Q: A tryptophan sits on a loop at the rim of this mostly helical site. The target is an Actinomycetes protein containing an HTH-type transcriptional regulator MT1864/Rv1816-like C-terminal domain.

Target: MVAHVLDELADRVAAALAGRAGKDALVAFATAYREFAKAHPGRYAATQPRLDPQKATPEVVAAGRRHAELTRAILRGYGVPESEQTPAVRLLSSTFHGYVTLEIAGGFAHTGDVDASWSRILDALDVTLRNWPTD

Starting minibinder: SMEEAVKMLIDLVREFLDEMKESGIKDREAIESFIFLAKFAMKQAKDNPEYYEEAKELYEELKELLN

The predicted pose of the binder on its target:
């Protein structure tokens, strides 16, 4: 069940990324991620980033790797070196997870600025990735 | 510039923190995610004392929400 949910999310993200690079890819990834979490909050919760990989089935591990590779493709498009990929992935995943978790719980939903808040997140991540420290 | 990025990240974390305080929503995973952002901002602000202190204050407030 978790593997199927992860594969579905990866399919949606991959479709959104096709033919895009840079900020366009970041926005497409983020939008697909947010739309999935909002439409399927229970299924999204089942894919929690803190799932213990030692207890996960081979199918869940493989699906998680696929999702991680899509994220790394975005980072390569920004020029983030391989040595910095892990912290950059963590930054993106933490930001997206933190925001959608609040949004699903009812935060931001009563303001007219939900999309403006999301836009500020994408702008901040874009500037961060463009300026990511290199060695 | 990374300094611009740090300012933007600080502003985001402040917005998230304010939203949690106003709404009363407390979610451990979300708070931990925002703590990560604050710590990242602190690390990247090592040469800007004002931004470092802003990020540190947010980090400490977020840790209070966990408890």

How do they meet?

A: That tryptophan, the target's W132, touches the binder's F40. Two binder helices and their connecting loop cover the site. All structures and binding outcomes here are computed, not measured.

Q: What do E19D and L37V do to the binder?

A: Predicted affinity holds steady. On helix 1, D19 trades a hydrogen bond to the target's F108 backbone for one to T111. On helix 2, the smaller V37 keeps the target's L91 but loses S94 and T95. Neither change is kept.

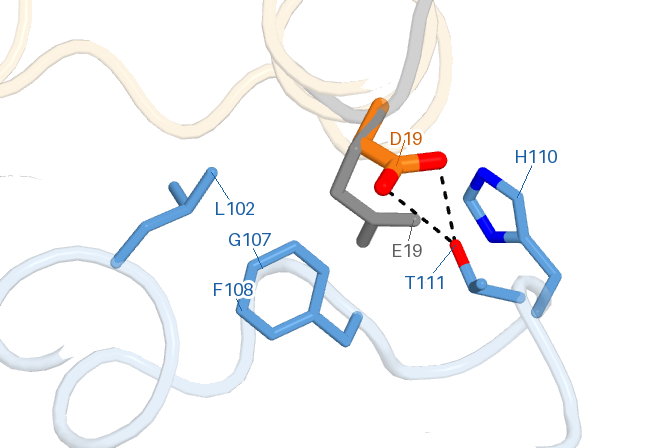
E19D near the target's F108 and T111, with the old side chain gray, the new orange and target residues blue. Each close-up shows one of several predicted models, with close polar atoms joined by dashes; the discussion ignores those that don't recur across predictions.

Q: And F16R with F34M?

A: Predicted affinity decreases sharply, so both are dropped. R16 gives up the target's I121 and hydrogen-bonds to S117, while M34 loses the ring's hold on the target's G98 and L102. Either charge in a greasy patch or lost packing could be responsible.

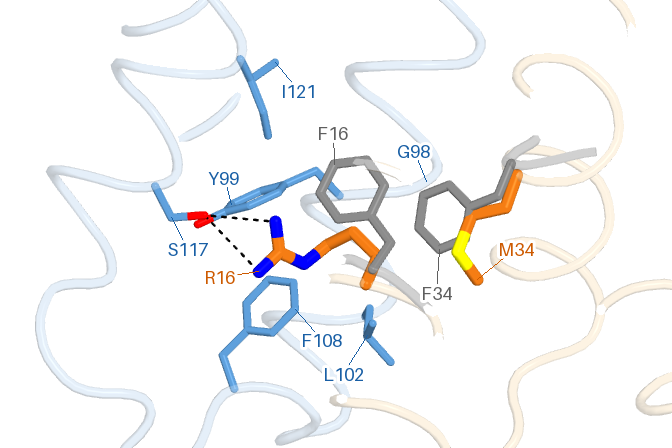
F16R and F34M with the target's G98, Y99, L102, F108, S117 and I121.

Q: What about E15D and L37E?

A: There is little movement in predicted affinity, and neither stays. The shorter D15 retains only its salt bridge to the target's R120. E37 still touches the target's L91 and hydrogen-bonds to T95, which may offset placing an acid there.

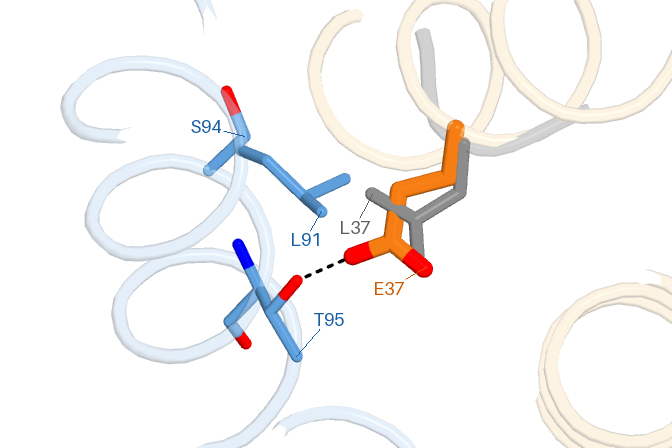
L37E beside the target's L91, S94 and T95.

Q: Suppose L37E comes with L12I?

A: Again predicted affinity is about level. Branched I12 keeps the target's I121 but loses R120 and A124, and E37 bonds to T95 as before. The starting sequence remains the working design.

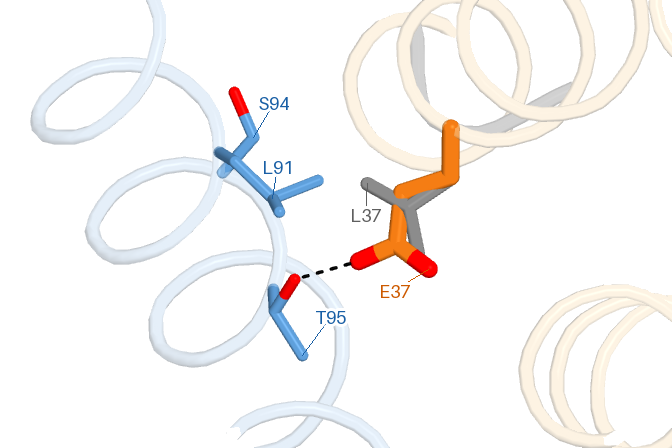
L37E with the target's L91, S94 and T95.

Q: How do I25L and L37V fare?

A: They leave predicted affinity much the same and are set aside. In the loop, L25 touches the target's A105 but no longer L102, and V37 again reaches only L91. Those lost contacts seem dispensable.

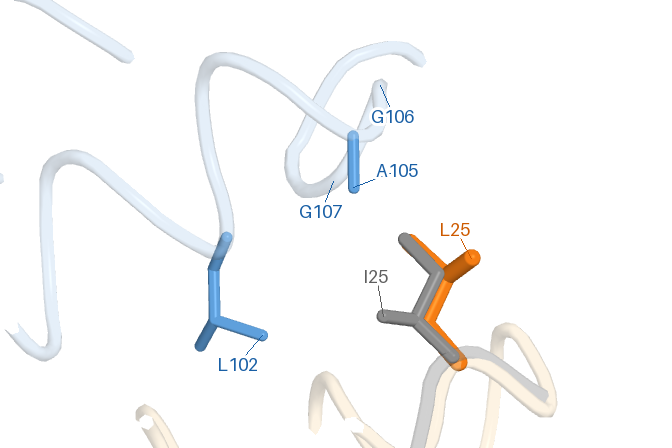
I25L near the target's L102 and A105.

Q: What follows from L9R and S33T?

A: A large decrease in predicted affinity rules them out. The binder's L9 originally grazes the target's A124 and T128, and its S33 rests against S94. The variant has no reliable placement, so contacts cannot explain the loss.

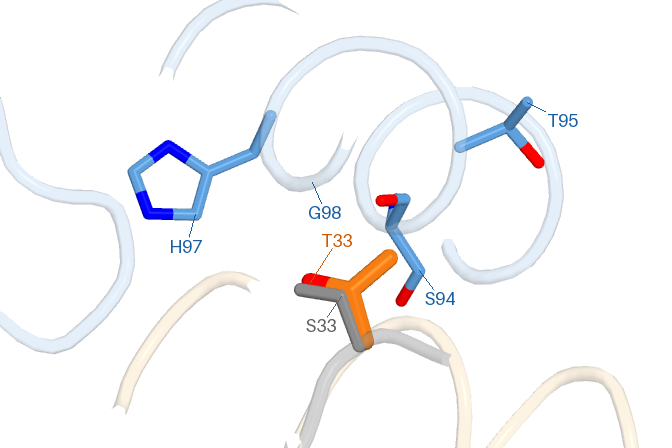
S33T near the target's S94 and T95, with the variant laid onto the earlier pose.

Q: Next, E29W and F40V?

A: Predicted affinity hardly moves, and neither is adopted. W29 replaces a salt bridge to the target's R50 with packing against P49, R50 and H97. V40 loses the target's T128 but keeps L91 and W132. A gain could be masking a loss.

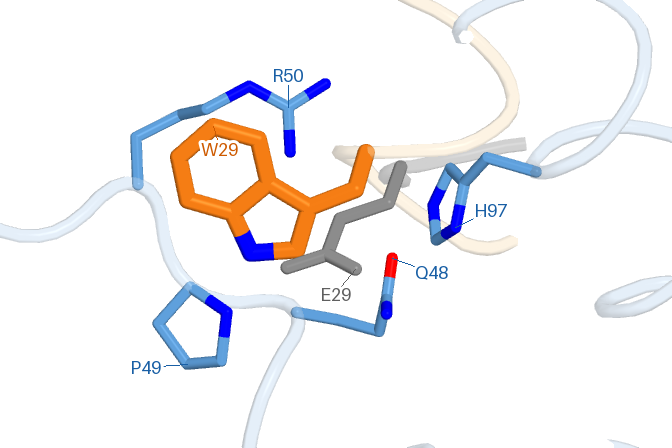
E29W among the target's P49, R50 and H97.

Q: What happens with S1P and A5I?

A: Predicted affinity decreases steeply, and both are discarded. Proline 1 loses the backbone hydrogen bond to the target's N131, I5 keeps V127 but loses T128, and the binder shifts. Isoleucine may be too bulky here, though its effect isn't isolated.

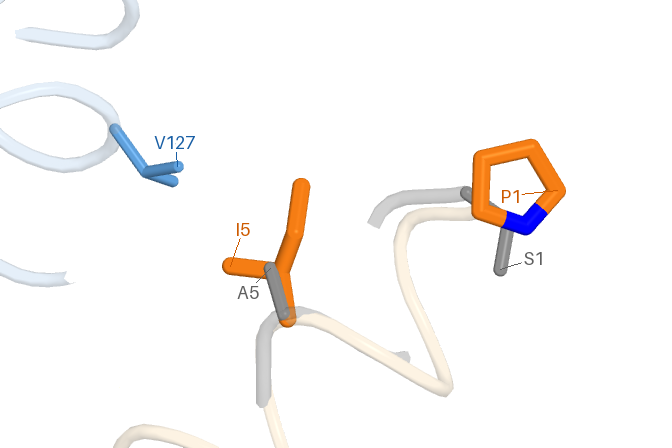
A5I and S1P with the target's V127, the old binder laid onto the new pose.

Q: And E29S with F36Y?

A: Predicted affinity increases, and both enter the working design. S29 exchanges the salt bridge to the target's R50 for a hydrogen bond to H97. Y36 preserves the ring's packing on the target's R90, L91 and S94, while its hydroxyl bonds to the P87 backbone. Either could contribute.

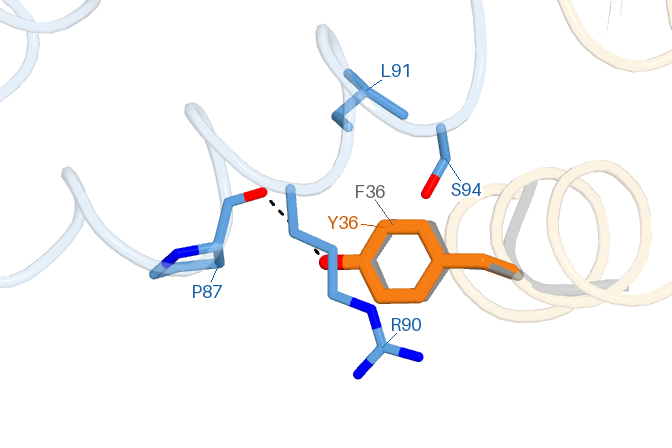
F36Y beside the target's P87, R90, L91 and S94.

Q: What does E19V with Y36F do?

A: Predicted affinity is essentially unchanged, so the working design stands. V19 still touches the target's G107 and F108, without the hydrogen bond. F36 loses the bond to the target's P87, suggesting that the hydroxyl is not essential, unless V19 compensates.

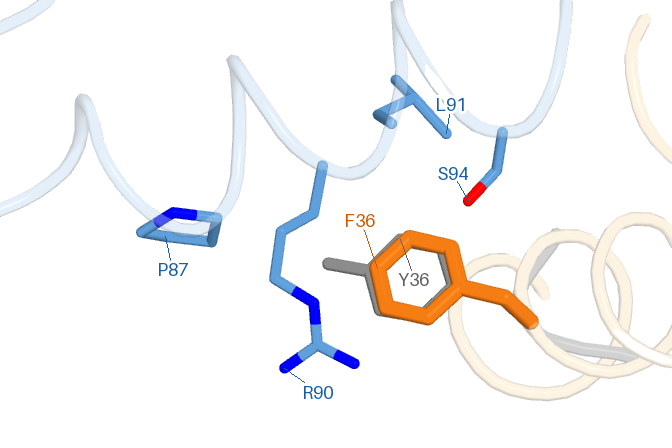
Y36F with the target's P87, R90, L91 and S94.

Q: How about E4P and L9E?

A: No real difference in predicted affinity emerges, and neither is retained. P4 lets go of the target's V127, and E9 only brushes L91 and T128. Position 9 can apparently carry at least a negative charge.

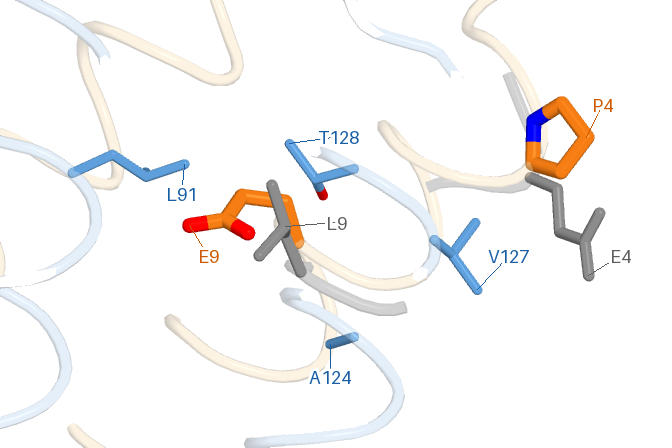
L9E and E4P with the target's L91, A124, V127 and T128.

Q: And M8Y with L37Y?

A: This step decreases predicted affinity greatly and is abandoned. Y8 loses the target's D123, and Y37 loses S94. Since valine and glutamate are tolerated at 37, ring bulk is a plausible problem, but Y8 could equally be responsible.

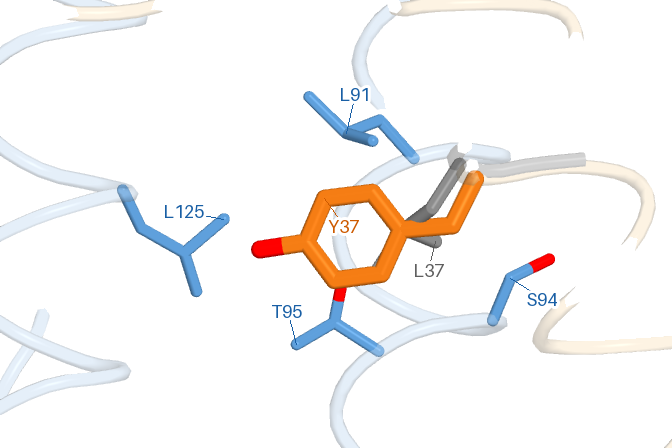
L37Y among the target's L91, S94, T95 and L125.

Q: What comes of F16A and Q44M?

A: An increase in predicted affinity carries both into the working design. A16 keeps the target's Y99 but loses F108 and I121, while the binder's L12 backbone and F34 now reach Y99. Removing the ring may let the helices settle. M44 also packs against the target's P133, which glutamine only skimmed, so the credit is unresolved.

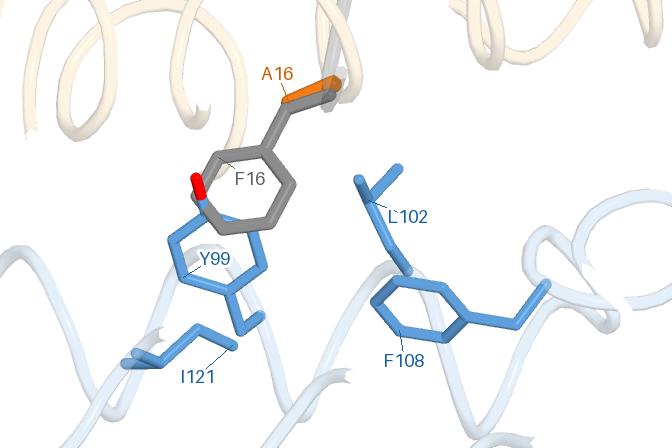
F16A near the target's Y99, L102, F108 and I121.

Q: Then M2N and A16G?

A: Predicted affinity stays about where it is, and neither is kept. N2 has only a faint contact with the target's N131, as does G16 with Y99 and L102. The binder's E15 and E19 regain hydrogen bonds, perhaps compensating.

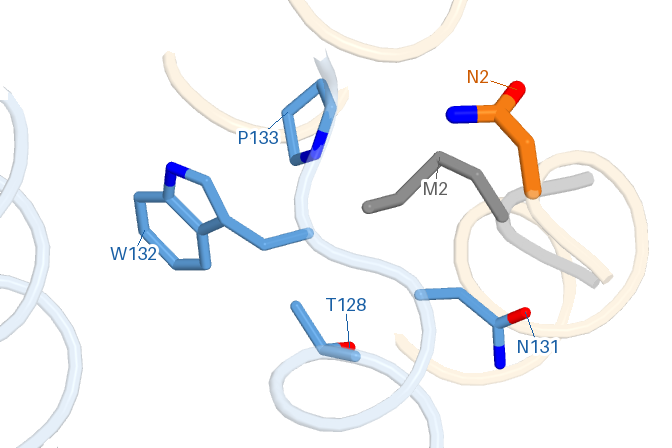
M2N near the target's N131, W132 and P133.

Q: What about E19K and E22V?

A: The pair leaves predicted affinity level and is passed over. K19 moves from the target's G107 to F108 and bonds to T111, while V22 loosens contact with H110. Position 19 seems indifferent even to charge reversal.

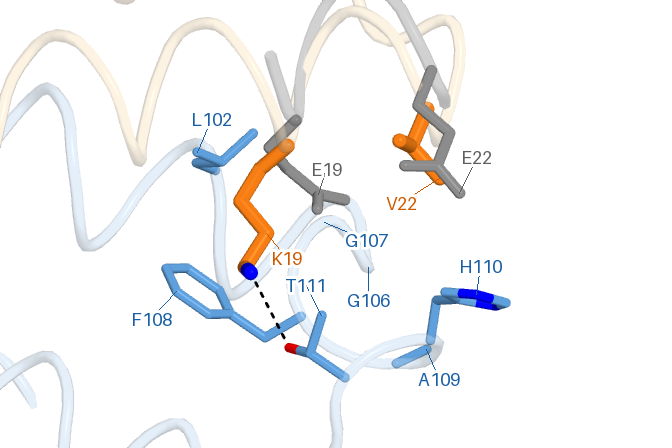
E19K and E22V with the target's G107, F108, H110 and T111.

Q: And E22M with D27S?

A: Predicted affinity barely responds, so neither is adopted. M22 leaves the target's H110, and S27 only grazes T101, where aspartate packs. Both contacts look peripheral.

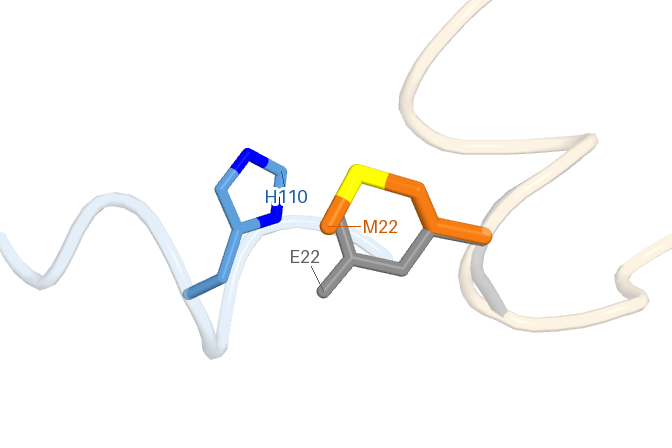
E22M and the target's H110.

Q: How do A16Y and F40V turn out?

A: Predicted affinity decreases, and both are dropped. Y16 regains the target's F108 and I121, but the binder's L12 loses its backbone bond to Y99. V40 again loses the target's T128. Because F40V is tolerated alongside E29W, the ring at 16 is the likelier cause.

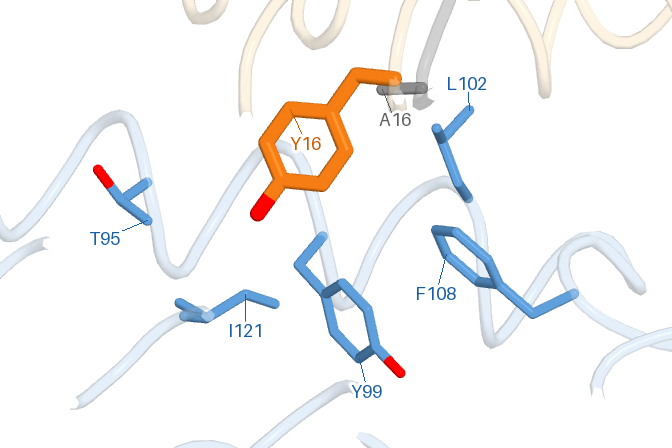
A16Y among the target's Y99, L102, F108 and I121.

Q: Which design is best overall?

A: The one carrying F16A, E29S, F36Y and Q44M, whose predicted affinity is far above the start's, with a confidently modelled interface.

Final design: SMEEAVKMLIDLVREALDEMKESGIKDRSAIESFIYLAKFAMKMAKDNPEYYEEAKELYEELKELLN

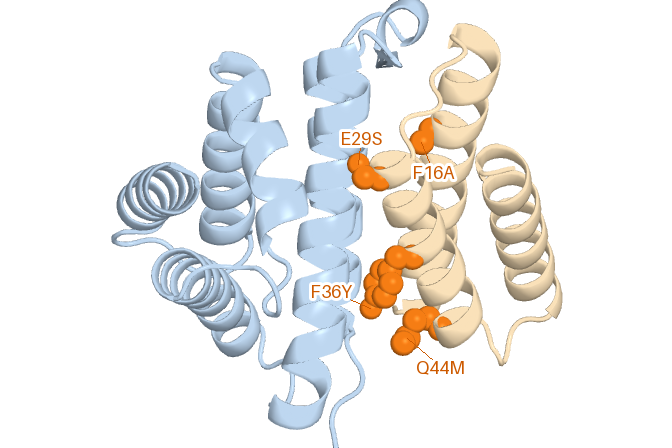
The final complex, with the target pale blue, the binder pale orange and changed side chains as orange spheres.

Q: What does this target want from a binder?

A: The predictions favor nonpolar packing along both helices: binder M8 and L12 against the target's stretch from R120 to V127, F34 against G98, Y99 and L102, an aromatic ring at 36 against R90 and L91, and a hydrophobic residue at 40 against W132. They also favor a small residue at 16 paired with methionine at 44, and serine at 29 paired with tyrosine at 36. An acid at 15 maintains the salt bridge to the target's R120, while binder positions 19 and 22 are permissive.

With the caveat that every change comes paired, the predictions argue against large side chains at binder position 16, and against the combinations S1P with A5I, L9R with S33T, F16R with F34M, and M8Y with L37Y.